# An antibody Fv against MlaB

The target is MlaB, an anti-anti-sigma factor of the ABC phospholipid uptake system in Shewanellaceae: MASFNEHANQCNLSGRLSATEVKSLWSQRTQILSSDIQQLNLSRLEFADSAGVAFLLELLAIQRTLNPNFKLVAPAAQLEKLIALYDLEKFFESKGDA

The starting Fv is: VH: QVQLQESGPGLVKPSETLSLTCTVSGGSMSDLLEAWGWIRQPPGKGLEWIGSISYSGSTDYNPSLKSRVTISVDTSKNQFSLKMNSMTAADTAVYYCARVNLRVKNWSVVLVPNNVAYWGQGTLVTVSS VL: QSALTQPPSVSGAPGQRVAISCTGSSANIGPDNDVHWYQQLPRTAPKLLIYGNSRRLSGVPDRFSGSQSGTSASLVITGLQPEDEADYFCQSTDINTDAVVFGTGTKVTVL

Predicted structure:
């Protein structure tokens, strides 16, 4: 189960983001993040698969159309390995990046 | 602020090749969620997608034009270009260059054109003998 | 190549509501194919107005709204103003070809 918690201009994503979660979230993807959200923090996302990574890229594309500086930040260790496997590091900001 | 400017000839003879260049200023061409594209509009008519090229080099052409269109990018000059072979009077149009936002295709990490946030001012190309 | 179908024109008096339909095949419009809307003022380039079916760009008045259902989408303008007189285009991406597809265009006339 995936949980999106917004506070100010930041959203924290926690739990799991697999094909199962993506299937339930996809139809509302343009409404998940409030328009003023500038960051999605991934430090508490414990698991993602390839569908989960694709969903994160979709959220990035949706939000950046309105907020060009929107960022996916702080992927946890499991997600970092998956990002590296797909050569997608350029879409994410490491822990400690602004 | 990103700005796009078309340049090239306004007149092309039938059967010849159209060559247009778009110069990008006020930003870089290195974002993986963006592509660089061309759209045309015949006078008094609607918009027609020509195609785009992403920073990774992936192209997405209009299938009806694909056989005679080539889009290329030169990041060292902050430019991208359109070549369209075998021009006819039906190709007379305003040609727009554009920055195209990409999106995920389905649940894959494949990126495809989504919408067009920035347009050039357009340049009229007339095909006439 | 298919285009998305729009009415050629709609009109309304200032303050009224107008709606512009946009229809396509299931390859053009559906749950995975967002619809975007552009405004084109005379002798200018189009400008993105609404994306992702219903998300307004900065500076777009809230009297503009978009929606999508089935293989159709709609742009609604409430409280019609003289400056809204323009051509409006819908747009999606074909899921089979990955090519961008524009609608046929609708001229909005303010009476």

The site is mostly helical. Its central stretch runs from S50 to L66, flanked by V22 to T30 and by Y86 to F91. All structures and outcomes here are computed, and none comes from an experiment.

Binder residues are labelled VH or VL and numbered sequentially along each chain; unlabelled residues belong to MlaB. Each mutant is made from the baseline, the best design so far, and compared with it.

## CDR-H1 and the tip of CDR-H3

The first mutant changes VH S to N at position 30, L to G at 32 and W to Y at 107. Predicted affinity increases. Neither residue at VH 30 makes steady contact, and glycine gives up most of leucine's packing against K90 and F91. The tyrosine keeps V22 and W26 from tryptophan's wider patch, while VH V104 gains contact with W26. A smaller ring may let the loop settle better, but no mutation can be credited alone. All three enter the baseline.

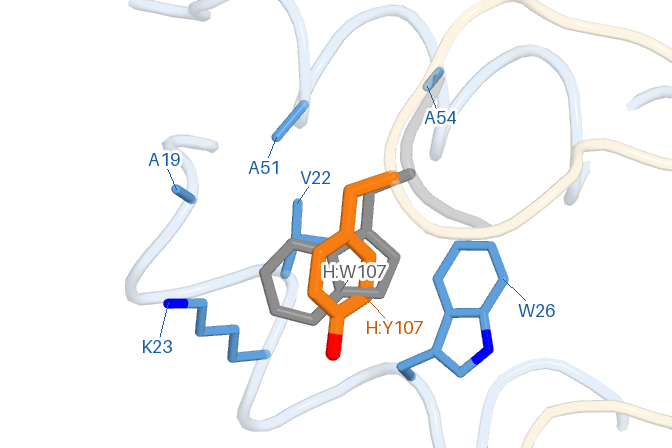
VH W to Y at position 107 near V22, K23 and W26, with the old side chain gray, the new one orange and target residues blue. The close-ups each come from a single predicted structure, whose polar contacts are dashed; the discussion ignores those that don't recur across predictions.

With VH V to L at position 109, the modelled interaction gets stronger. Valine touches A54 and L57, whereas leucine keeps A54 and trades L57 for V53, Y86 and L88. The extra carbon probably fills this hydrophobic patch more completely. Leucine is carried forward.

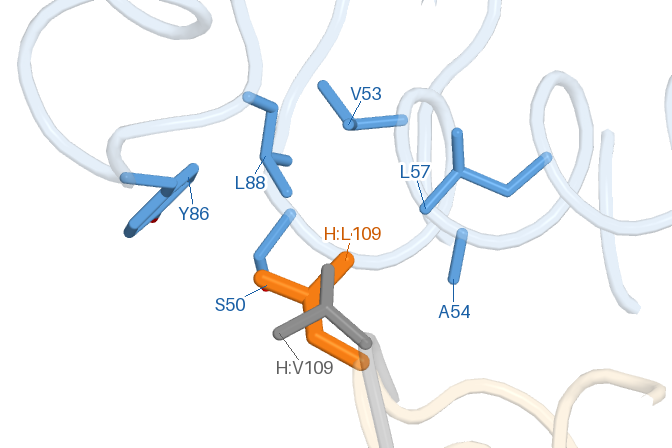
VH V to L at position 109 among V53, A54, L57, Y86 and L88.

## CDR-L2 and the middle of CDR-H3

Combining VH G to D at position 32 with VL R to W at 55 and R to A at 56 is predicted to weaken binding greatly. The aspartate lies against K90 and F91, perhaps placing charge too near a nonpolar ring. Tryptophan rests on T30, S35 and L66, giving up arginine's packing on I62 and its hydrogen bonds to Q63 and the T30 backbone. Alanine loses only a faint contact with L66. The cause remains unassigned, and the baseline stays.

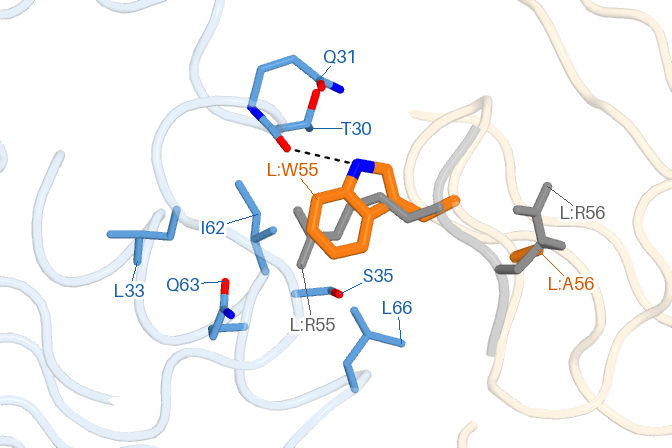
VL R to W at position 55 and R to A at 56, with target T30, S35, I62, Q63 and L66.

The next mutant carries VH L to G at position 102, VH V to A at 104 and VL L to I at 57. It underperforms badly in silico, and the complex can no longer be modelled reliably. Both leucines were marginal contacts, but VH V104 sits against W26, A54, L57 and E58, with a backbone hydrogen bond to E58. Alanine may underfill that space, and glycine may loosen the loop.

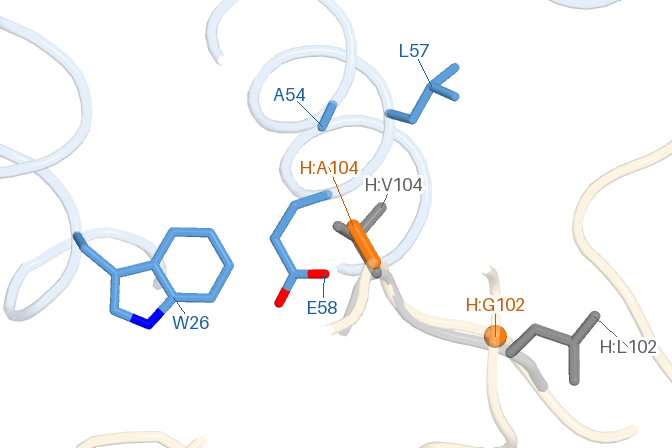
VH V to A at position 104 and L to G at 102, with W26, A54, L57 and E58.

Changing only VH V to Y at position 104 sharply decreases predicted affinity. No dependable binding arrangement emerges. The space between W26 and the central helix probably cannot accept an aromatic ring, and valine stays.

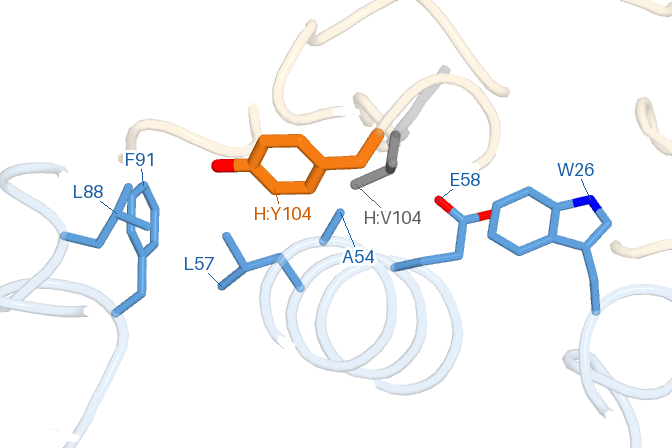
VH V to Y at position 104 beside W26, A54, L57 and E58.

## The VL side of the interface

When VL takes P to L at position 31, L to V at 57 and S to T at 58, the modelled interaction gets much weaker. The new leucine makes a backbone hydrogen bond to R29, valine packs against L66, and threonine makes no steady contact. Elsewhere, VH R103 loses its salt bridge to E58, and VL Y51 its hydrogen bond to the I62 backbone. These indirect losses suggest that the Fv sits differently.

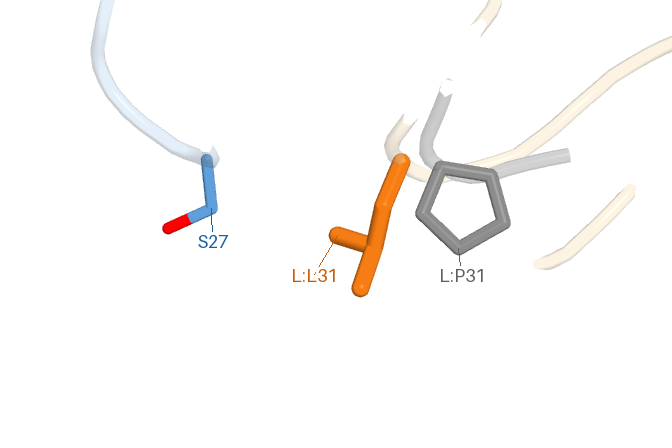
VL P to L at position 31, shown with target S27.

VL Y to Q at position 51, together with L to R at 57, is predicted to weaken binding. The framework tyrosine covers I62, T65 and L66 and hydrogen bonds to the I62 backbone. Glutamine offers just a hydrogen bond to T65, and arginine finds no partner. The VH R103 salt bridge also disappears. Losing the ring's cover over this largely nonpolar surface is a plausible cost, and neither mutation is kept.

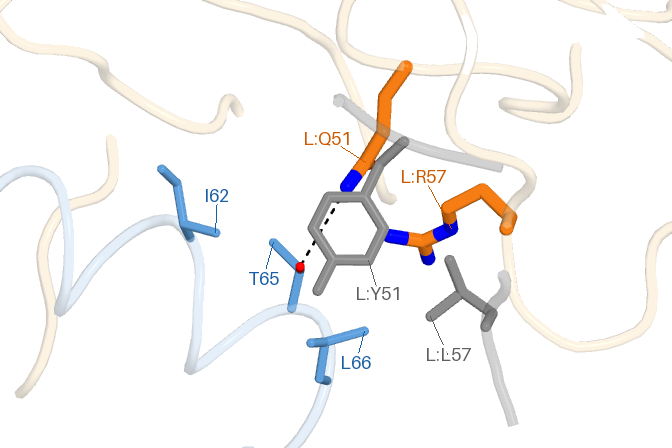
VL Y to Q at position 51 and L to R at 57, near I62, T65 and L66.

A mutant with VH N to F at position 106, VL D to Q at 32 and VL Y to W at 51 falls far below the baseline in silico. Phenylalanine adds packing on W26, but glutamine drops aspartate's hydrogen bond to that residue. Tryptophan covers the same surface as tyrosine without bonding to the I62 backbone, and the VH R103 salt bridge is again absent. Added aromatic surface apparently fails to compensate for these changes.

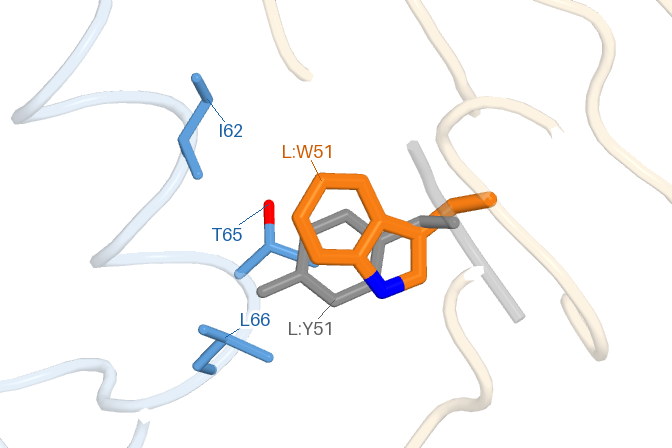
VL Y to W at position 51 against I62, T65 and L66.

## CDR-H3 and its neighbours

Predicted affinity drops steeply with VH V to Q at position 104 alone. The model cannot place the Fv with confidence. Glutamine is longer and more polar than valine, so it probably suits this compact, mostly hydrophobic space poorly.

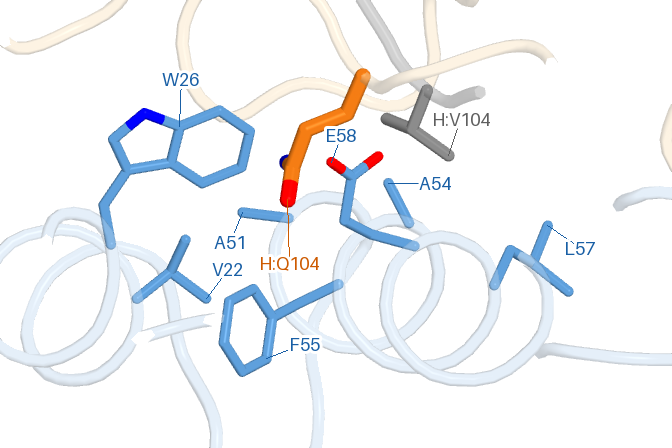
VH V to Q at position 104, with W26, A54, L57 and E58.

VH G to I at position 32, N to D at 106 and V to I at 116 leave predicted affinity essentially unchanged. The isoleucine at VH 32 reaches F91, and neighbouring VH D31 forms a salt bridge with R64. Aspartate loses asparagine's slight contact with W26, while VH 116 stays clear of the target. The additional CDR-H1 contacts bring no net benefit in this combination, so the baseline stands.

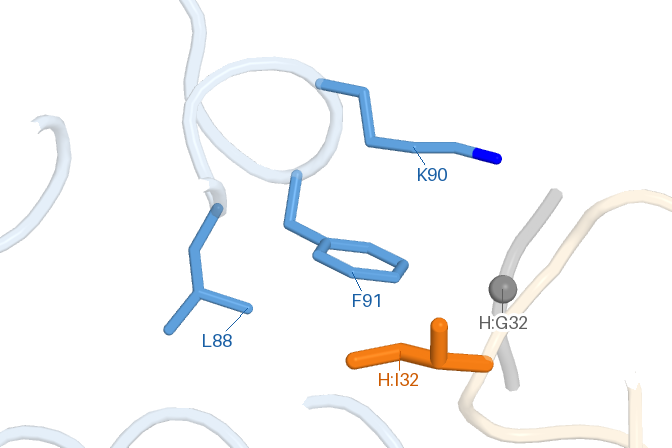
VH G to I at position 32 near L88, K90 and F91.

Pairing VH V to I at position 104 with L to A at 109 makes the modelled interaction far weaker. No reliable complex is obtained. Isoleucine may crowd the space by W26, while alanine is probably too short to reach Y86 and L88 as leucine does. Either could be responsible.

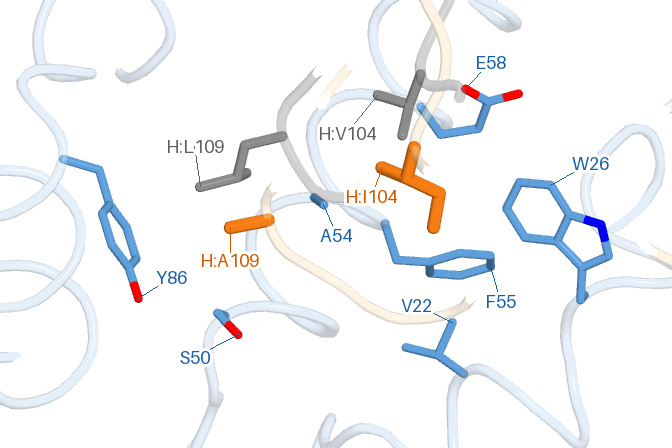
VH V to I at position 104 and L to A at 109, with W26, A54, E58 and Y86.

The mutant with VH V to T at position 104, VL R to I at 55 and VL R to P at 56 underperforms in silico. Threonine, shaped much like valine, keeps A54, L57 and the backbone bond to E58. It adds another hydrogen bond to E58 but loses W26. Isoleucine touches only T30, and proline, like the arginine before it, grazes L66. Valine's shape may preserve the docking, though the source of the decrease is not isolated.

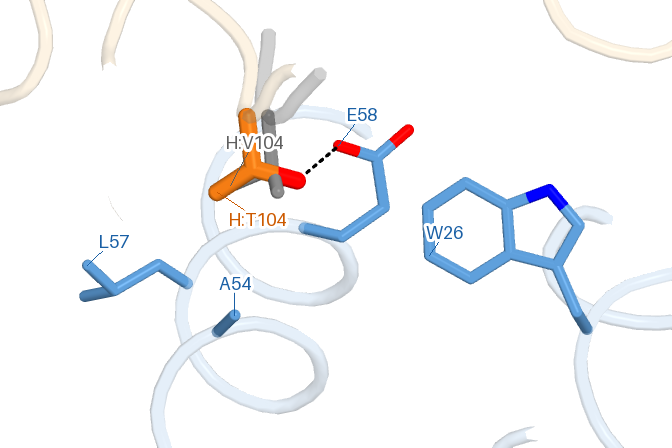
VH V to T at position 104 among W26, A54, L57 and E58.

VH D to S at position 60 and R to Y at 103 are together predicted to strengthen binding. Neither residue at VH 60 contacts the target steadily. Arginine forms a salt bridge with E58 but also lies near the positive R29. Tyrosine removes that repulsion, packs along E58, A61 and I62, and hydrogen bonds to T65. This is the likelier source of the gain, although it is not tested alone, and it suggests the salt bridge is replaceable. Both mutations join the baseline.

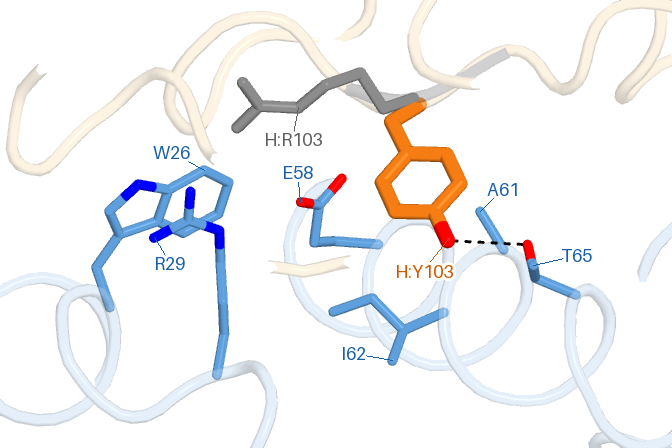
VH R to Y at position 103, with R29, E58, A61, I62 and T65.

## The rim of the site

With VL R to V at position 55, the mutant performs about as well as the baseline in silico. Valine keeps T30 but loses I62 and the hydrogen bonds to Q63 and the T30 and L33 backbones. The bonds from VL P31 to R29 and VL D32 to W26 also vanish. Such polar contacts may contribute little because water competes for them. Arginine is retained.

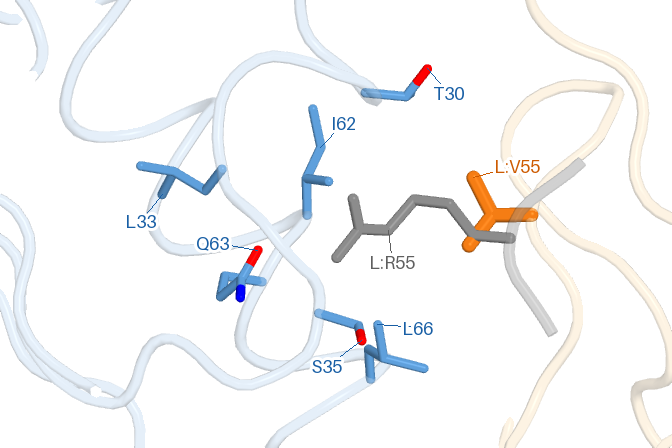
VL R to V at position 55 near T30, L33, I62 and Q63.

The modelled interaction holds level after VH D to T at position 31 and L to I at 109. Threonine gives up the R64 salt bridge and only brushes K90 and F91. Isoleucine keeps leucine's contacts with V53, A54 and Y86 and also touches L88. Both mutations seem tolerated, unless their effects cancel, and the baseline is unchanged.

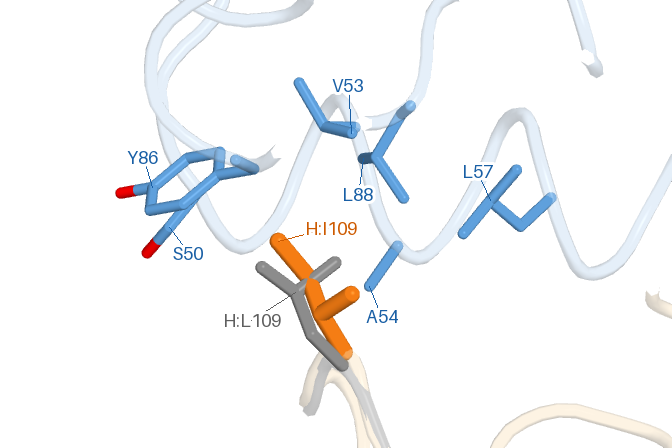
VH L to I at position 109 among V53, A54, Y86 and L88.

For VL G to D at position 30 with L to P at 57, predicted affinity decreases. Aspartate, like glycine, has no steady target contact, and proline packs against L66. VL D32 now packs on W26 instead of hydrogen bonding to it, and VL P31 loses its bond to R29. The same bonds were lost without penalty in the VL V55 mutant, so the contacts do not explain this result.

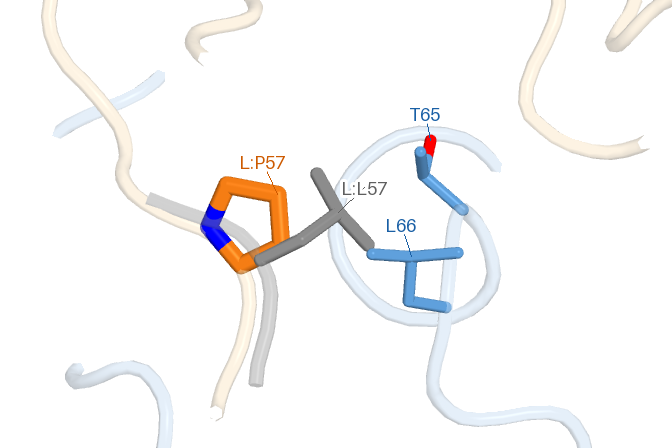
VL L to P at position 57 beside T65 and L66.

## The resulting Fv

The best design is the baseline established by the mutations at VH 60 and 103: VH: QVQLQESGPGLVKPSETLSLTCTVSGGSMNDGLEAWGWIRQPPGKGLEWIGSISYSGSTSYNPSLKSRVTISVDTSKNQFSLKMNSMTAADTAVYYCARVNLYVKNYSLVLVPNNVAYWGQGTLVTVSS VL: QSALTQPPSVSGAPGQRVAISCTGSSANIGPDNDVHWYQQLPRTAPKLLIYGNSRRLSGVPDRFSGSQSGTSASLVITGLQPEDEADYFCQSTDINTDAVVFGTGTKVTVL

It carries VH N30, G32, S60, Y103, Y107 and L109, with VL unchanged. Its interface is modelled with confidence, and its predicted binding is far stronger than that of the starting Fv.

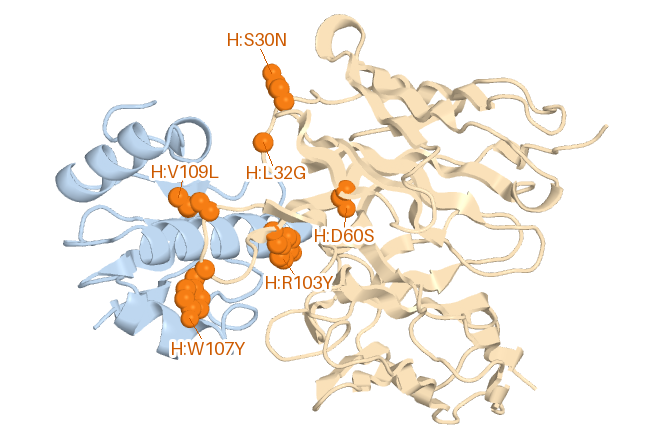
The final complex, with the target pale blue, the binder pale orange and side chains that differ from the start as orange spheres.

## What MlaB wants from a binder

The predictions favor close CDR-H3 packing along the central helix. VH 104 calls for compact, nonpolar valine between W26, A54, L57 and E58. VH 109 suits leucine, or probably isoleucine, reaching toward V53 and Y86. The favored designs place tyrosine at VH 103 along E58 to T65, and at VH 107 against V22 and W26, although each arrived with other mutations.

VL Y51 appears worth keeping for its ring over I62, T65 and L66 and its hydrogen bond to the I62 backbone. The polar contacts of VL R55, and probably VH D31, look dispensable.

The predictions argue most clearly against a bulky or long polar side chain at VH 104. More tentatively, they discourage shrinking VH 104 or 109 to alanine, and changing the VL loops at several positions at once.